The target is a DUF6968 domain-containing protein from Nocardia, possibly a single domain of it: MPITWELGEPIAVRTLHRGEEAVTVEIGRPRPYMESEDFFCPFRIKGTELLDEGYTVGVDSVQALTLTLARIGDVLAASGDGYTYLGGEDLGFPRSSG

The starting antibody Fv, with VH and VL each numbered sequentially: VH: QVQLVQSGAEVKKPGSSVKVSCKASGGGSSIPNLSWVRQAPGQGLEWMGWINTNSGETNYAQKFQGRVIITADESSNTAYMELNSLKSEDTAVYYCAKTPGYFVDAGHFYTYSWRNIWGQGTMVTVSS VL: DIVLTQTPLSLPVSLGDQASISCRSSQSLDDEYGNNGLHWYLQKPGQSPKLLIYKVSNRYSGVPDRFSGSGSGTDFTLKISRVEAEDLGVYFCSQYLPGSPPTFGAGTKLELK

All structures and effects described here are computed predictions, and none has been confirmed by experiment.

## Step 1: VH R115

The first mutation is R to S at position 115, in CDR-H3. The arginine forms salt bridges with target D52 and D81, hydrogen-bonds to Y83 and packs against L51 and S79, although it lies near the like-charged R18. The change is expected to hurt, and the starting design remains the reference. The variant cannot be placed reliably, but serine presumably lacks the reach and charge to engage the aspartates.

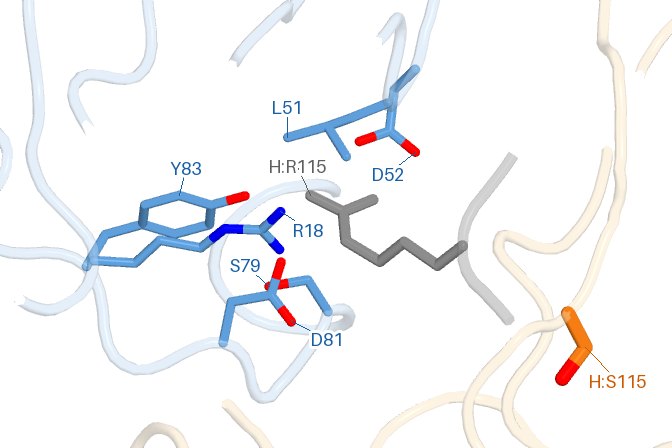
VH R to S at position 115, overlaid on the earlier pose near target D52 and D81, with the old side chain gray, the new one orange and target residues blue. Only one of the repeated predictions is pictured each time, with dashes for its possible hydrogen bonds; only those that persist from model to model count as bonds in the text.

## Step 2: VH R115

The same salt-bridging arginine undergoes R to H at position 115. This variant is predicted to bind more weakly and is set aside. Its pose is uncertain; histidine, shorter and mostly neutral, is probably a poor partner for the carboxylates.

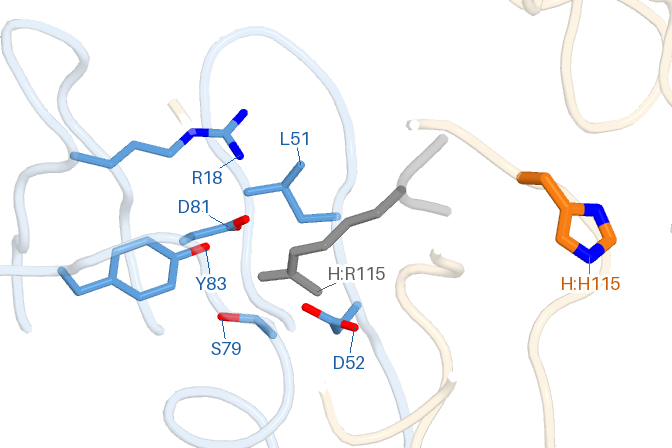
VH R to H at position 115, overlaid on the earlier pose near target D52, D81 and Y83.

## Step 3: VH Y110

Y to L at position 110 replaces a CDR-H3 ring that packs against target P2 and Y55, while its backbone pairs with that of Y55. The mutation is predicted to stabilize the complex greatly and becomes the reference. Leucine gives up P2 but keeps both interactions with Y55. VH Y112 now packs against target W5, and VH W114 hydrogen-bonds to E53, suggesting that the smaller side chain lets the loop settle better.

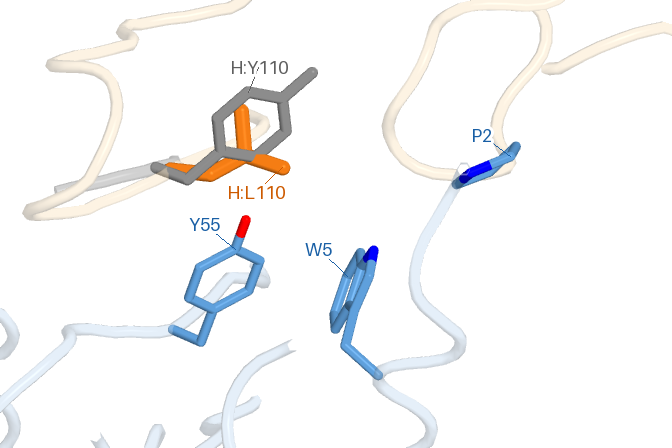
VH Y to L at position 110, beside target P2, W5 and Y55.

## Step 4: VH R115

In the new reference, the arginine still contacts target L51, D52, D81 and Y83. R to N at position 115 is predicted to be highly damaging and is discarded. No dependable pose emerges. An amide can donate hydrogen bonds, but these apparently cannot replace a long, positively charged side chain.

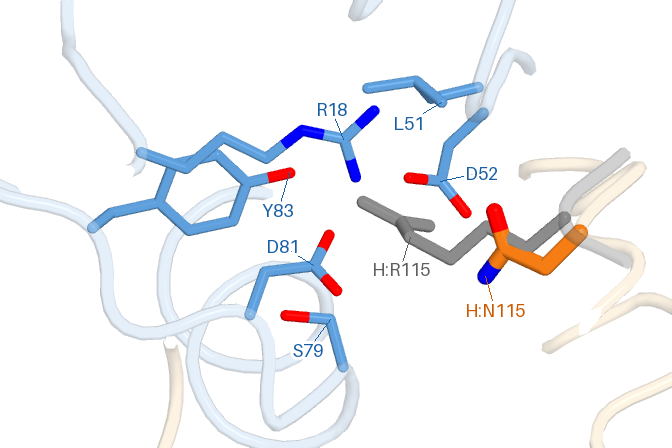
VH R to N at position 115, overlaid on the earlier pose near target L51, D52 and D81.

## Step 5: VH W114

W to Y at position 114 alters a residue that packs against target L50 and L51, pairs with the L51 backbone and hydrogen-bonds to E53. The mutation is expected to help and joins L110 in the reference. Tyrosine keeps the hydrogen bonds and the L50 contact, and packs against E53 in place of L51. Its smaller, polar-tipped ring may better suit this partly hydrophobic, partly acidic surface.

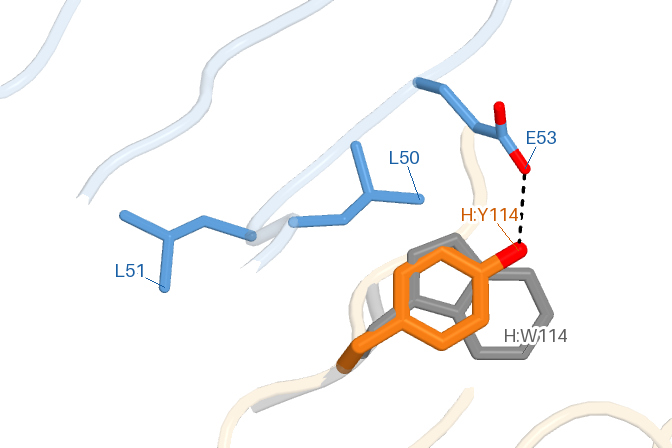
VH W to Y at position 114, beside target L50, L51 and E53.

## Step 6: VH S113

The serine hydrogen-bonds to target D52. With S to I at position 113, the design is predicted to bind much more weakly, so serine stays. Isoleucine rests against D52 without a hydrogen bond, while VL Y54 loses its packing with L50 and VL Y60 its bond to E49. Covering a carboxylate with hydrocarbon is likely costly.

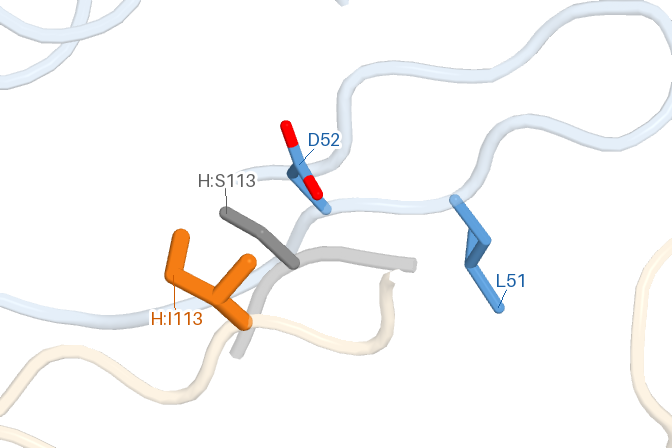
VH S to I at position 113, beside target L51 and D52.

## Step 7: VL Y33

Y to L at position 33 changes a CDR-L1 residue whose backbone hydrogen-bonds to target W5. The mutation is predicted to destabilize the complex severely and is dropped. Leucine packs against I3, W5 and Y55, and polar links appear from VH D105 to R71 and from VL E32 to Y55. However, the backbone bond disappears, and VH L110 and Y112 both lose contact with W5, which probably outweighs the gains.

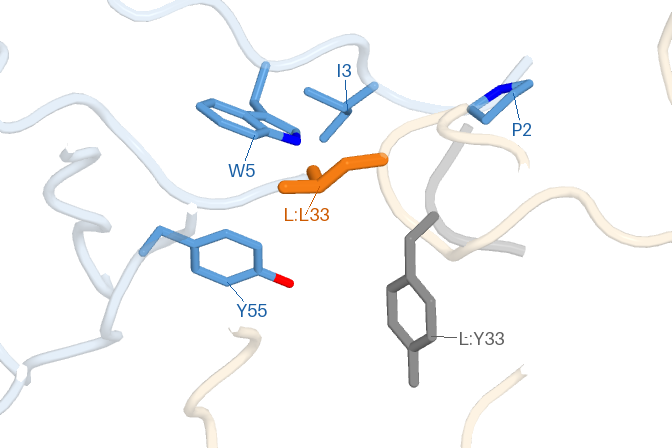
VL Y to L at position 33, beside target I3, W5 and Y55.

## Step 8: VH L110

The leucine by now packs against target W5 as well as Y55. L to Y at position 110 restores the original residue, this time alongside VH Y114. The reversal is expected to hurt badly, and leucine is retained. Tyrosine regains P2 and holds Y55, but it loses W5, as do VH Y112 and VL Y33. New packing by VH H108 on V57 and F109 on L67 apparently cannot compensate.

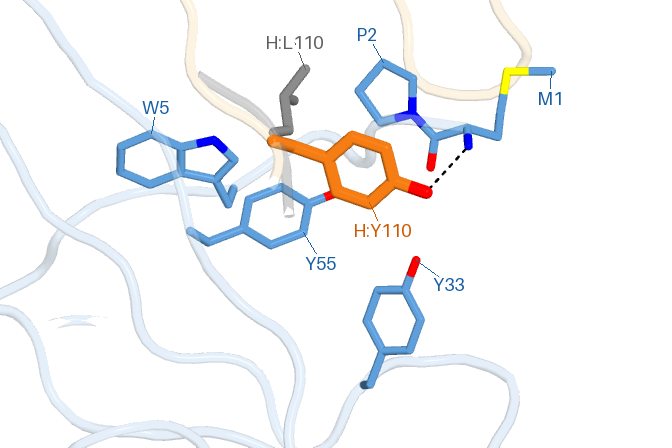
VH L to Y at position 110, with target P2, W5 and Y55 among the residues drawn.

## Step 9: VH L110

L to F at position 110 replaces the same leucine, against target W5 and Y55, with a ring lacking a hydroxyl. This is predicted to be damaging and is not adopted. Phenylalanine preserves leucine's own contacts, and some packing appears elsewhere, yet VH Y112 and VL Y33 again lose W5, and VL Y54 loses L50. Both aromatic residues therefore seem to disturb their neighbors.

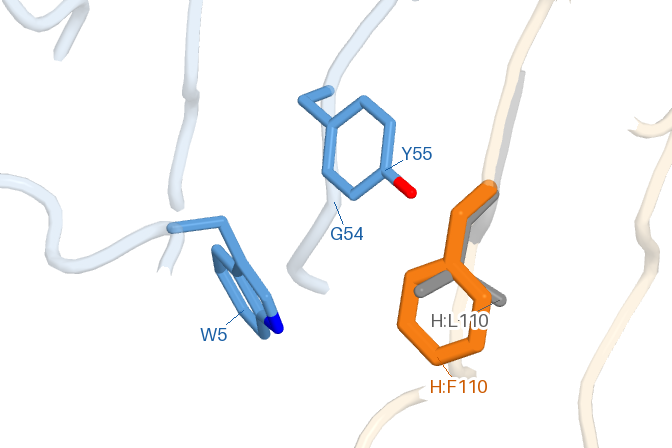
VH L to F at position 110, beside target W5, G54 and Y55.

## Step 10: VH P32

In CDR-H1, the proline packs against target G80. P to G at position 32 is predicted to be advantageous and is carried forward. Glycine only grazes A78, S79 and G80, but VH K98 gains a hydrogen bond to the S79 backbone, and VH R115 trades its bond to Y83 for one to the L51 backbone. Removing the rigid ring may let the loop fit more closely around the end of the target helix.

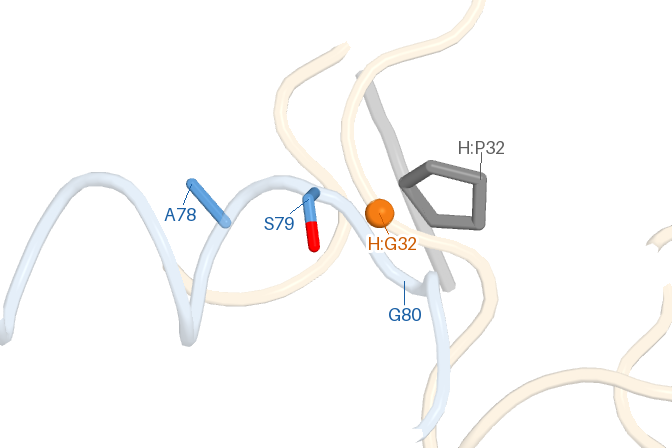
VH P to G at position 32, beside target A78, S79 and G80.

## Step 11: VH G32

G to Q at position 32 adds a side chain where glycine lightly brushes target A78 to G80. The mutation is predicted to destabilize the complex, leaving the reference unchanged. Glutamine packs against A78, but the backbone hydrogen bonds from VH G28 to G80 and VH N33 to A78 are lost. The loop seems to need glycine's smallness or flexibility.

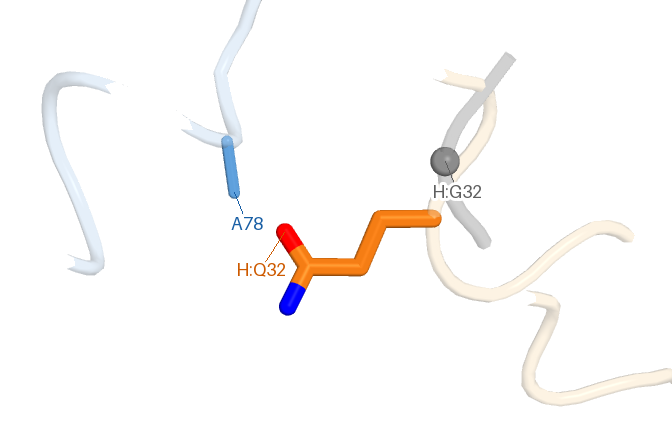
VH G to Q at position 32, with the old binder overlaid on the new pose beside target A78.

## Step 12: VL Y54

This framework tyrosine makes only marginal contact with target L50. Y to F at position 54 is expected to hurt, and tyrosine is kept. Phenylalanine has no consistent contact with the target. The contacts do not reveal why the hydroxyl matters.

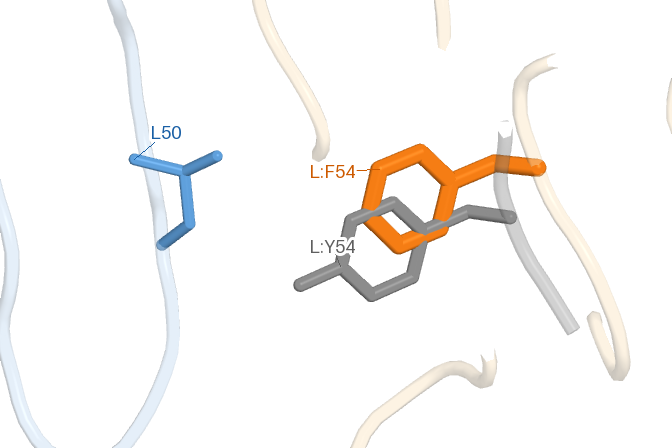
VL Y to F at position 54, near target L50.

## Step 13: VH S30

S to G at position 30 trims a CDR-H1 residue that now just skims target A77 and G80. The mutation is predicted to be tolerated, with essentially no change, and the reference keeps serine. Glycine still brushes G80, while VH N54 gains packing on A78 and VH Y112 on E53. The serine side chain appears to contribute little.

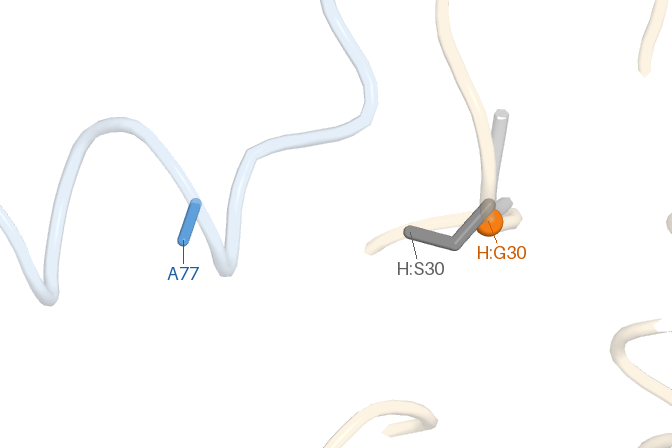
VH S to G at position 30, near target A77.

## Step 14: VH T111

The threonine hydrogen-bonds to target R71. After T to M at position 111, the design is predicted to bind far more weakly, and the mutation is rejected. Methionine packs against F43, D52 and V75, and VH F109 shifts from T56 toward F43 and V75. Although VH D105 gains a salt bridge to R71, threonine's bond is gone, along with those from VH N33 to A78 and VH K98 to S79. The longer side chain probably forces a poorer fit.

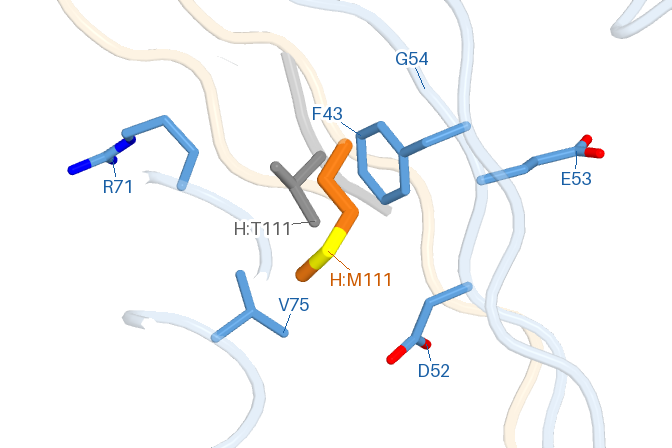
VH T to M at position 111, beside target F43, D52, R71 and V75.

## Step 15: VH R115

R to D at position 115 reverses the charge of the residue that bridges target D52 and D81 and bonds to the L51 backbone. The reversal is predicted to be very damaging, so arginine remains. The variant's placement is unresolved, but the aspartates would likely repel another carboxylate, whatever attraction target R18 offers.

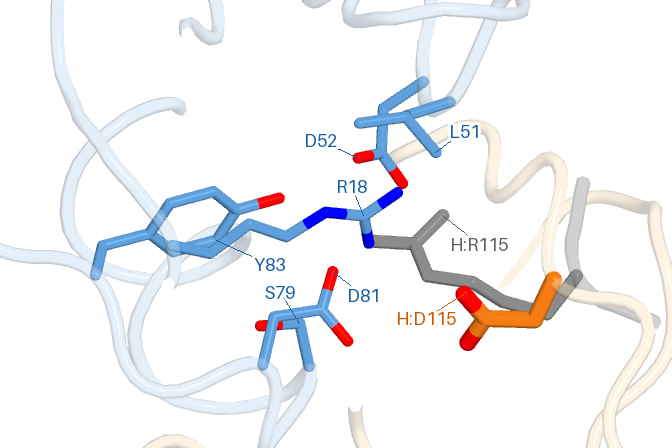
VH R to D at position 115, overlaid on the earlier pose near target R18, D52 and D81.

## Step 16: VH G32

G to F at position 32 puts a large ring where glycine skirts target A78 to G80. It is expected to hurt and is not kept. Phenylalanine finds no lasting contact, and although VH Y114 gains packing on L51, the backbone bond from VH N33 to A78 is lost. As with glutamine, a side chain here seems to disrupt the loop's fit.

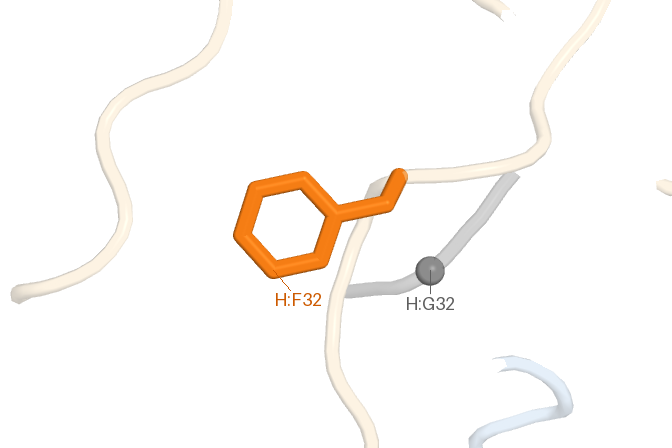
VH G to F at position 32, with the old binder overlaid on the new pose and no target residue close enough to draw.

## The resulting design

The best design carries three VH mutations: P to G at position 32, Y to L at position 110 and W to Y at position 114. It has a confidently modelled interface and is predicted to bind much more tightly than the start.

Its sequence is: VH: QVQLVQSGAEVKKPGSSVKVSCKASGGGSSIGNLSWVRQAPGQGLEWMGWINTNSGETNYAQKFQGRVIITADESSNTAYMELNSLKSEDTAVYYCAKTPGYFVDAGHFLTYSYRNIWGQGTMVTVSS VL: DIVLTQTPLSLPVSLGDQASISCRSSQSLDDEYGNNGLHWYLQKPGQSPKLLIYKVSNRYSGVPDRFSGSGSGTDFTLKISRVEAEDLGVYFCSQYLPGSPPTFGAGTKLELK

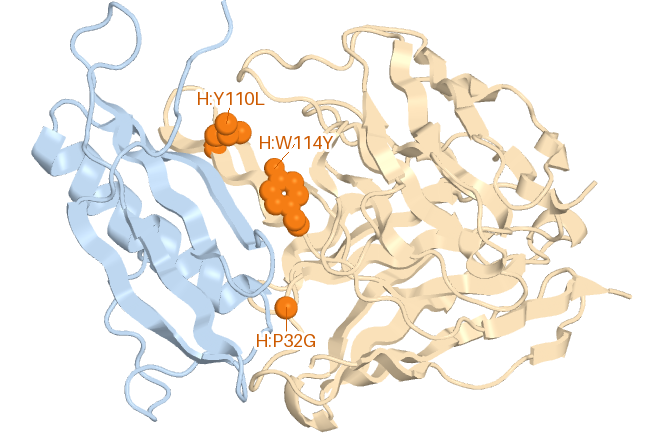
The whole final complex, with the target pale blue, the binder pale orange and side chains that differ from the start as orange spheres.

## What the target wants

The predictions favor a CDR-H3 that pairs with the target strand, joining the backbones of VH H108, L110, Y112 and Y114 to V57, Y55, E53 and L51. Along it, they prefer leucine over aromatics at 110, against W5 and Y55, and tyrosine over tryptophan at 114, against L50 and E53. Small hydroxyl side chains suit 111 and 113, facing R71 and D52, while 115 calls for arginine to engage D52 and D81.

Around this core, glycine at VH 32 is favored, with VH G28, N33 and K98 bonding to the target backbone from A78 to G80. In VL, the predictions support keeping Y33 and Y54; K55 and Y60 meet target E53 and E49 but are untested.

The changes to avoid are removing the positive charge at VH 115, placing larger hydrophobic residues at VH 111 or 113, and adding bulk at VH 32. Extra packing is not expected to help when it costs hydrogen bonds or pulls neighboring residues away from target W5.